How can a small protein grip a surface where oily side chains lie among charged ones? Nonpolar groups benefit from being covered, while charged groups need water or a polar partner. The target here is a gammaproteobacterial lipopolysaccharide heptosyltransferase 1, and the binder is a 69-residue miniprotein.

Target sequence: MRVLIIKLTSMGDLMHALPALTDAAKQIPNIEFDWVVDENFSEVPLWHPKVKSVITTNHRSWKKNIFSTSLINELKSIKSTLNNTNYDAVIDMQNNLKSAAVSFLVKDSVHGLDKDSAREYPSHLAYKFKYKISKENHAISRQRQLLALSLNYEFDAKHIDYGIHNENFETPNLDYQINIFS

Starting binder: MEKTKTFEFEVDGKTIKIVIPEELLKKVPEEKWEKYLKQAIKIAKEAGELTPEIVNLLALAIILRSLDN

Computed backbone of the complex, before any changes:
Amino acid sequence: MRVLIIKLTSMGDLMHALPALTDAAKQIPNIEFDWVVDENFSEVPLWHPKVKSVITTNHRSWKKNIFSTSLINELKSIKSTLNNTNYDAVIDMQNNLKSAAVSFLVKDSVHGLDKDSAREYPSHLAYKFKYKISKENHAISRQRQLLALSLNYEFDAKHIDYGIHNENFETPNLDYQINIFS
Amino acid sequence: MEKTKTFEFEVDGKTIKIVIPEELLKKVPEEKWEKYLKQAIKIAKEAGELTPEIVNLLALAIILRSLDN
Repeated sequence: MRVLIIKLTSMGDLMHALPALTDAAKQIPNIEFDWVVDENFSEVPLWHPKVKSVITTNHRSWKKNIFSTSLINELKSIKSTLNNTNYDAVIDMQNNLKSAAVSFLVKDSVHGLDKDSAREYPSHLAYKFKYKISKENHAISRQRQLLALSLNYEFDAKHIDYGIHNENFETPNLDYQINIFS
Repeated sequence: MEKTKTFEFEVDGKTIKIVIPEELLKKVPEEKWEKYLKQAIKIAKEAGELTPEIVNLLALAIILRSLDN
């Protein structure tokens, strides 16, 4: 099973998505993820062993190049890359206007939050499959619920596992040197 | 600069400029140009982020998706 995650920024939000991938891997052991992420944070998805590749966006270039061929060529390249792979599911786990732009480029049907669940950023018009998830839930729980609803499995809410290999190899000093990719 | 076309819309007392390369617009039927640009504006306005950067990004993404190759 091959799944695309759309979540672009920033460090903490990206890290808070990792437990959802661990939940999915427990229920679907052969699952593999690709991930669309801003190039400044492209290392974070790769901390999870089930992420096989990243597709990078240049967020600074987007803002700087809003009126240039450079932006168009980047969006065309992203569209081509995303659409050369047949994904079993595509989930926008960021649910904002920038991730909605990426979601519009995908040929596959995208899963995301409904209008009421992402009130401040009503990106829901980019999604075919929309889910209601309470804004009162913690950010980690909301992302775990979104992925579980999108892929139709249940997870053990009592256990949160980021899936980062450093817990298996090292002291807690951070090096989150996660040589799991080398 | 690149050959571009600028569209201006008045939205809630603000002028919103959308700039699209002419080469891209040639691939889109002219009667659909305003529809796609207004869709981008609607999404950005409903989100409370009606800025030129966001509207142009959405407009470009919507137009690129509309192309069947």

All structures and binding changes below come from computation, not experiment. Each variant makes one or more swaps in the running best binder, initially the starting design, and is compared with it.

## Position 18

What does asparagine do in place of Ile18, a second-strand residue with no steady target contact? The swap is predicted to be helpful and enters the running best. Asn18 also stays off the target, but binder Asn56 gains a hydrogen bond to the backbone of target Ile66, and binder Pro52 meets target Phe67. Any benefit is probably indirect.

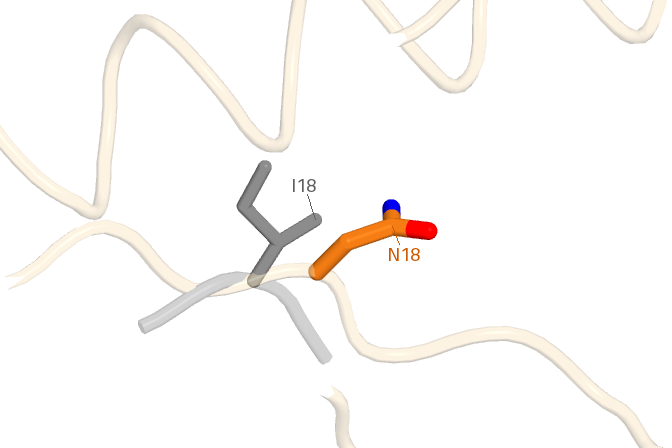
Asparagine in place of Ile18, with the old side chain gray and the new orange; target residues, blue in these close-ups, are too distant to appear. These views use one predicted model apiece and draw its polar contacts as dashes; the discussion ignores those that don't recur across predictions.

## Position 56

Asn56, in the third helix, makes that hydrogen bond and rests against target Phe67, so what happens with leucine there? This variant is predicted to bind worse and is set aside. Leu56 touches target Ile66, but its side chain cannot hydrogen-bond, which may explain the setback.

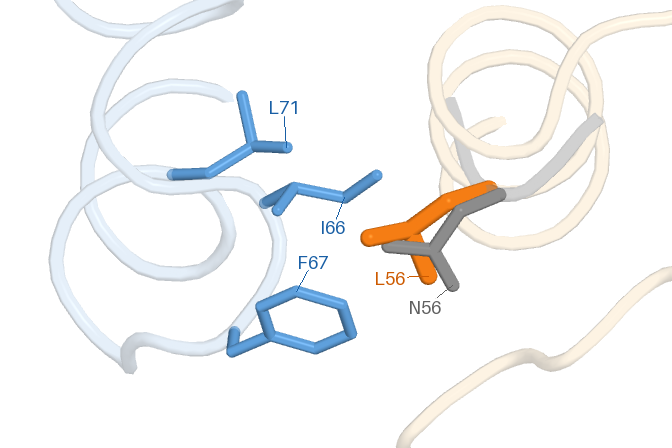
Leucine in place of Asn56, with target Ile66, Phe67 and Leu71.

## Position 46

How does alanine fare in place of Glu46, which leans from the second helix onto target Pro122? The change is computed to be unfavorable, so Glu46 stays. Ala46 only grazes the proline, suggesting lost packing in this setting.

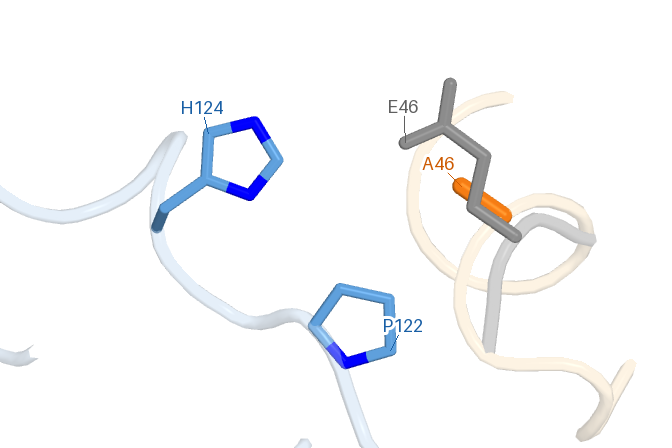
Alanine in place of Glu46, with target Pro122 and His124.

## Positions 24, 56 and 64

What comes of valine in place of Leu24, aspartate in place of Asn56 and isoleucine in place of Leu64? Leu24 skims target Ile72, Asn56 holds the Ile66 backbone and Phe67, and Leu64 lies against target Leu75, Lys76 and Leu105.

The trio is predicted to be harmful and is dropped. Val24 and Ile64 reach additional target residues, but Asp56 loses the hydrogen bond. More contacts need not mean a better fit.

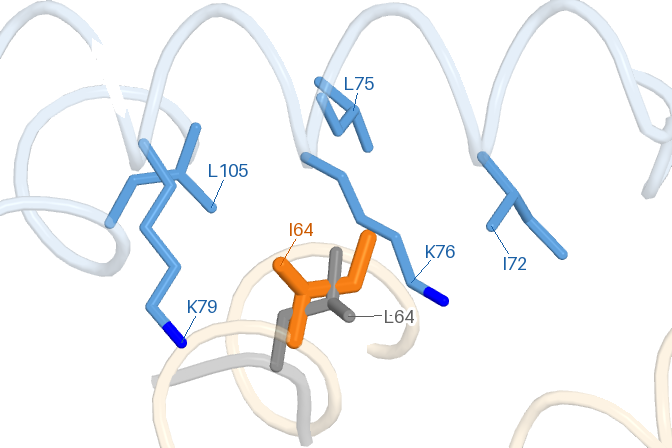
Isoleucine in place of Leu64, with target Ile72, Leu75, Lys76, Lys79 and Leu105.

## Positions 43 and 62

Ile43 touches target Phe104 and Leu125, and Ile62 also meets Phe104; what follows from methionine in place of Ile43 and leucine in place of Ile62? The pair is predicted to bind better and becomes the running best. Leu62 keeps its partner, while Met43 adds target Leu97 and Pro122. Flexible methionine may suit this broad nonpolar patch, though neither swap is tested alone.

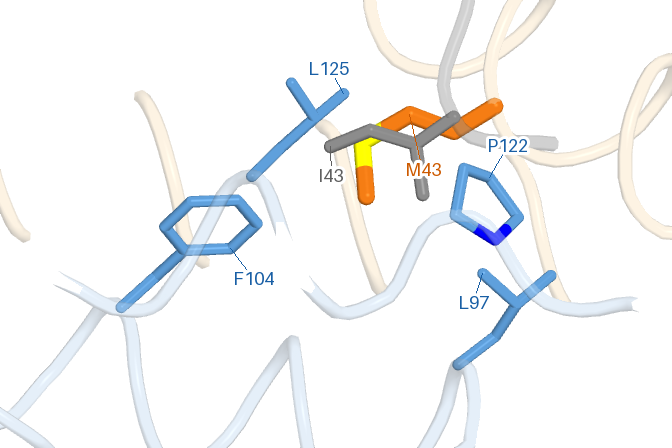
Methionine in place of Ile43, with target Leu97, Phe104, Pro122 and Leu125.

## Positions 2, 27, 64 and 65

What about aspartate in place of Glu2, threonine in place of Lys27, lysine in place of Leu64 and alanine in place of Arg65? Glu2 touches target Thr69, and Lys27 sits near the like-charged target Lys76. Leu64 fills its nonpolar niche and bonds through its backbone to target Lys79, while Arg65 covers target Phe104.

The set is predicted to be very harmful and is discarded. No reliable binding arrangement emerges, but putting a positive charge among the target's leucines and lysines is a plausible cause.

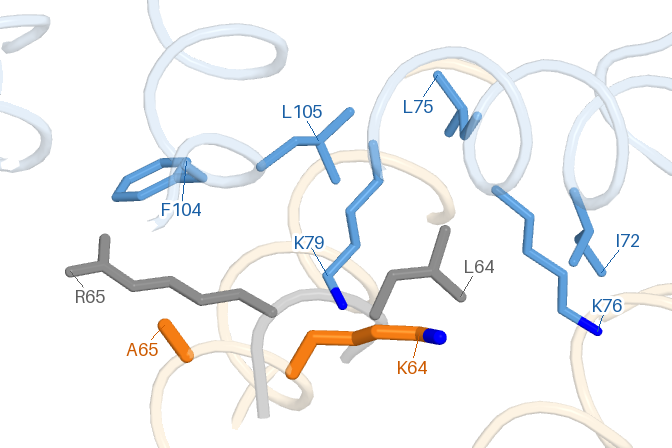
Lysine in place of Leu64 and alanine in place of Arg65, overlaid on the earlier pose near target Leu75, Lys76 and Phe104.

## Positions 21, 52, 53 and 61

How does the binder respond to isoleucine in place of Pro21, glycine in place of Pro52, alanine in place of Glu53 and leucine in place of Ala61? The first three touch target Ile72, Phe67 and Ile66 respectively, and Ala61 nestles against target Ala101 and Leu105.

Binding is predicted to be far worse, so none is kept. The variant's placement is uncertain. Leucine may crowd a space sized for alanine, or losing the prolines may loosen the fold.

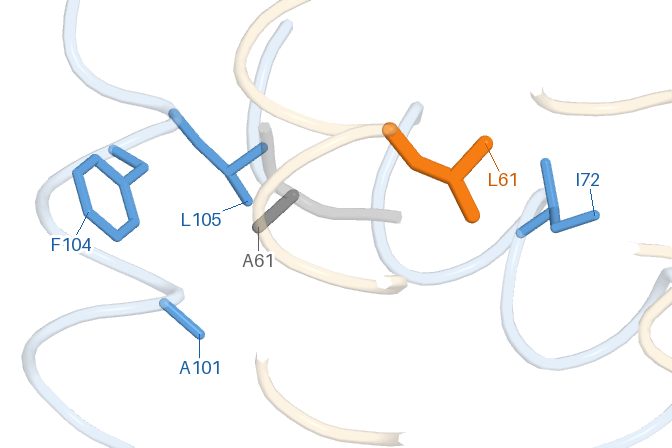
Leucine in place of Ala61, superimposed on the earlier pose with target Ile72, Ala101, Phe104 and Leu105.

## Positions 33, 46 and 56

What results from valine in place of Trp33, alanine in place of Glu46 and glutamate in place of Asn56? Trp33 has no lasting target contact, Glu46 touches target Pro122, and Asn56 touches and hydrogen-bonds to target Ile66.

The combination is computed to be favorable, and all three carry forward. Val33 stays clear of the target. Glu56 lies against Ile66 and Phe67 and bonds to the latter's backbone, perhaps helped by its longer reach. Ala46, unfavorable alone earlier, now meets target Tyr121 and Pro122, so its effect may depend on context or be outweighed.

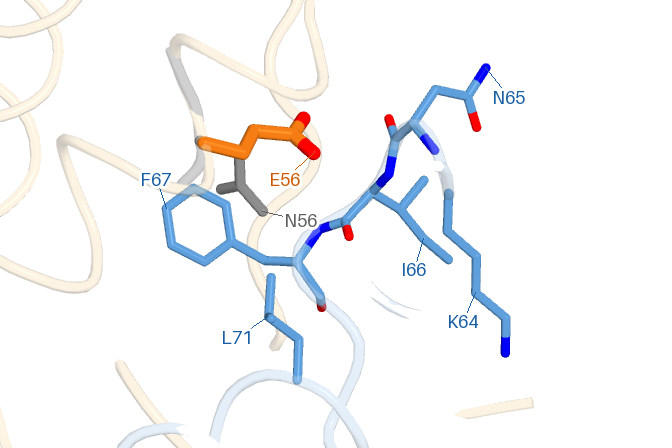
Glutamate in place of Asn56, with target Asn65, Ile66, Phe67 and Leu71.

## Positions 56 and 64

With Glu56 bonded to the target loop and Leu64 against target Leu75, Lys76 and Leu105, what do phenylalanine in place of Glu56 and alanine in place of Leu64 do? They are computed to be strongly unfavorable and are rejected. Phe56 spreads along the loop without the hydrogen bond, and Ala64 keeps only Leu75 of its three packing partners. Either loss could matter.

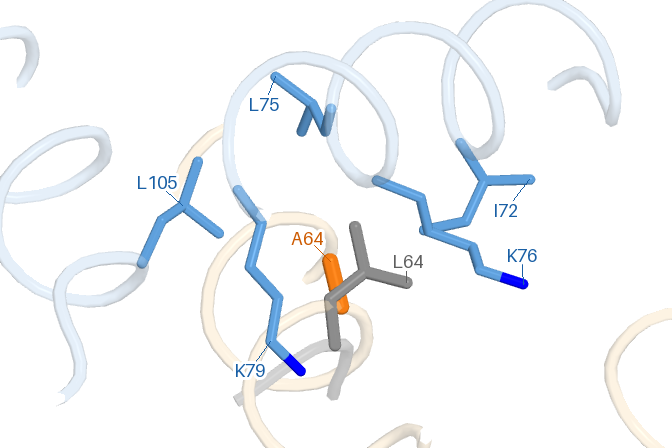
Alanine in place of Leu64, with target Leu75, Lys76 and Leu105.

## Position 65

What is the effect of tyrosine in place of Arg65, which lies on target Phe104? This lone swap is predicted to be very harmful, and arginine remains. Tyr65 still touches Phe104, so the contacts leave the result unexplained; arginine's charge or flexibility may count.

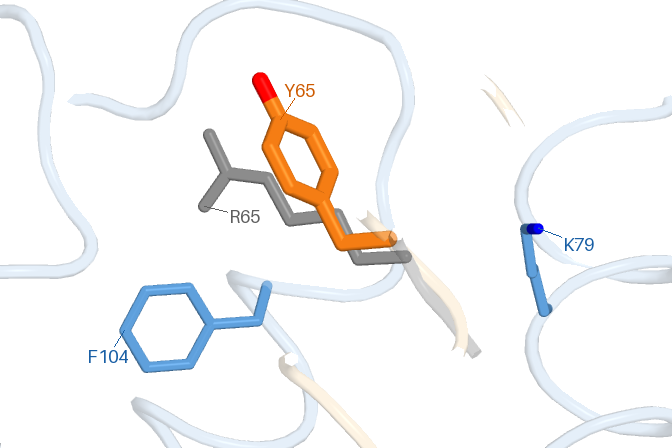
Tyrosine in place of Arg65, with target Lys79 and Phe104.

## Positions 47, 59 and 62

What happens with aspartate in place of Ala47, leucine in place of Ala59 and isoleucine in place of Leu62? Ala47 rests on target Leu97, Ala59 brushes target Phe67, and Leu62 meets target Phe104.

The variant is predicted to bind much worse and is abandoned. It finds no dependable position on the target. Asp47 is one suspect, since it would bring negative charge near oily Leu97 and the target's acidic Glu120.

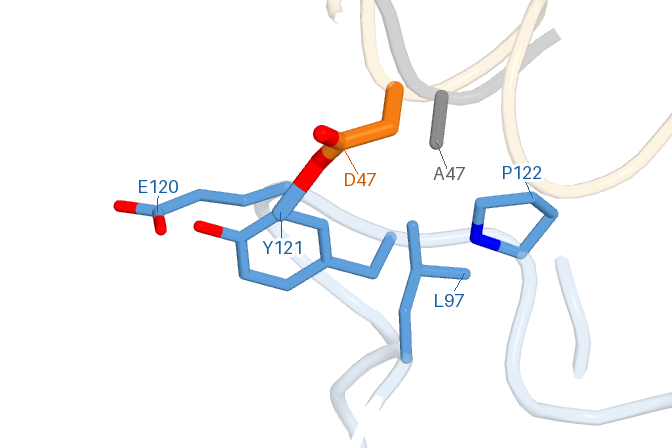
Aspartate in place of Ala47, with target Leu97, Glu120, Tyr121 and Pro122.

## Positions 2, 57, 62 and 64

How do aspartate in place of Glu2, lysine in place of Leu57, alanine in place of Leu62 and threonine in place of Leu64 fare? Glu2 hydrogen-bonds to target Thr69. Leu57 sits among target Trp62, Leu75, Lys98 and Ala101, while the other two leucines cover the target's Phe104 and Leu105 region.

Together they are computed to be highly unfavorable, leaving the running best unchanged. The complex cannot be modelled with confidence, probably because the third helix loses so much nonpolar surface.

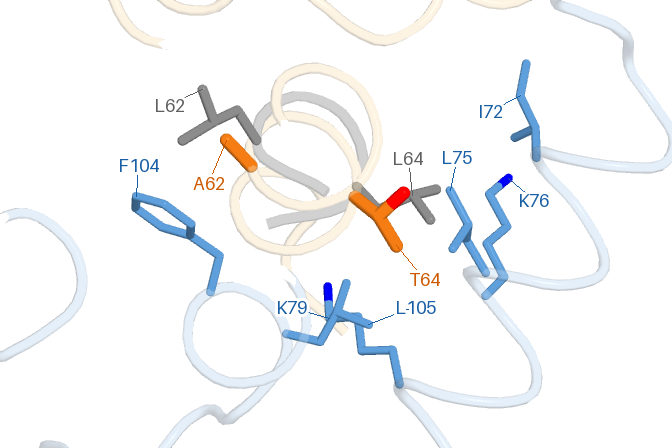
Threonine in place of Leu64 and alanine in place of Leu62, laid onto the earlier pose near target Leu75, Phe104 and Leu105.

## Positions 23, 49, 54 and 60

What follows from aspartate in place of Glu23, asparagine in place of Glu49, methionine in place of Ile54 and glutamine in place of Leu60? Glu23 has no steady target partner, and Glu49 sits near the like-charged target Glu120. Ile54 touches target Leu97 and Lys98, and Leu60 touches target Phe67, Leu71, Ile72 and Leu75.

The set is predicted to be helpful and is adopted. Asp23 remains aloof, and Met54 keeps both partners. Asn49 removes the charge conflict, while Gln60 retains Leu71 and Ile72 and hydrogen-bonds to the Ile72 backbone. These two changes may account for the gain, though neither is isolated.

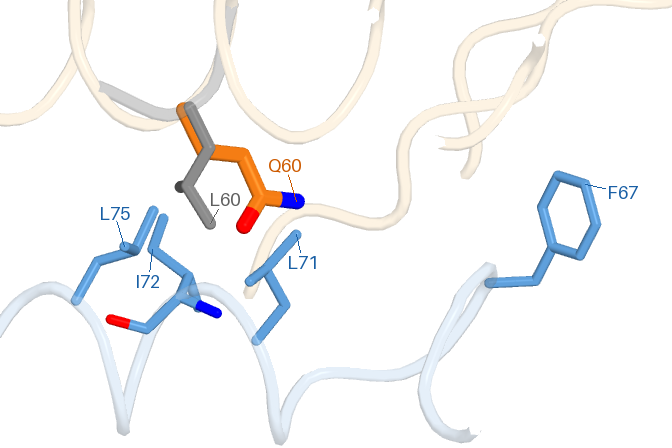
Glutamine in place of Leu60, with target Phe67, Leu71, Ile72 and Leu75.

## Position 34

Does isoleucine in place of Glu34, a second-helix residue without steady target contact, matter? It is predicted to be harmless, with binding about the same, and is not carried forward. Ile34 likewise finds no partner, probably explaining the indifference.

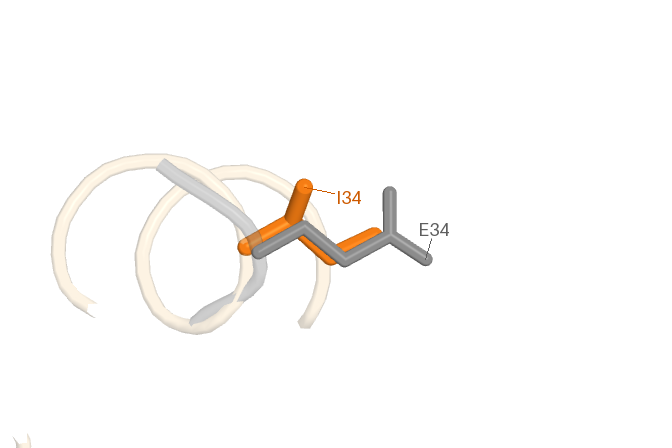
Isoleucine in place of Glu34, with no target residue near enough to draw.

## Position 9

What does lysine do in place of Phe9, a first-strand residue that makes no steady target contact? The variant is predicted to bind better and becomes the running best. Lys9 also stays off the target, so contacts offer no explanation.

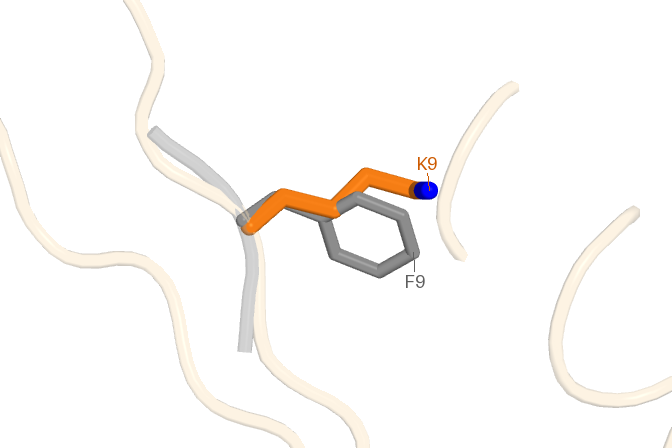
Lysine in place of Phe9, with no target residue within drawing range.

## What the target wants

The Lys9 variant is the overall best, predicted to bind far better than the start, with a confidently modelled interface.

Final binder: MEKTKTFEKEVDGKTIKNVIPEDLLKKVPEEKVEKYLKQAIKMAKAAGNLTPEMVELLAQALILRSLDN

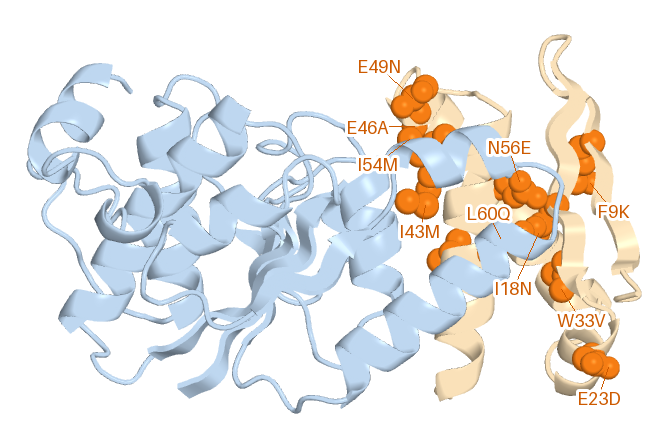
The final complex, with the target pale blue, the binder pale orange and side chains that differ from the start as orange spheres.

The predictions favor a largely nonpolar third helix. Binder Met54, Leu57, Leu58, Leu62 and Leu64, with small Ala61, cover the target surface around Trp62, Leu75, Leu97, Ala101, Phe104 and Leu105. From the second helix, Met43 and compact Ala46 and Ala47 extend that cover toward target Tyr121, Pro122 and Leu125. Arginine is preferred to tyrosine at binder position 65, over target Phe104.

Around this core, the predictions favor polar partners. Binder Glu2, Asn49 and Gln60 hydrogen-bond to target Thr69, Glu120 and the Ile72 backbone, and binder Asp68 forms a salt bridge with target Lys79. Position 56 appears to prefer asparagine or glutamate to an oily residue, although Glu56 ends up simply resting on target Leu71.

The predictions argue against replacing binder Leu57 or Leu64 with small or polar residues, enlarging Ala61, or placing acids near target Glu120. These cautions are tentative, because each rests on swaps made in groups.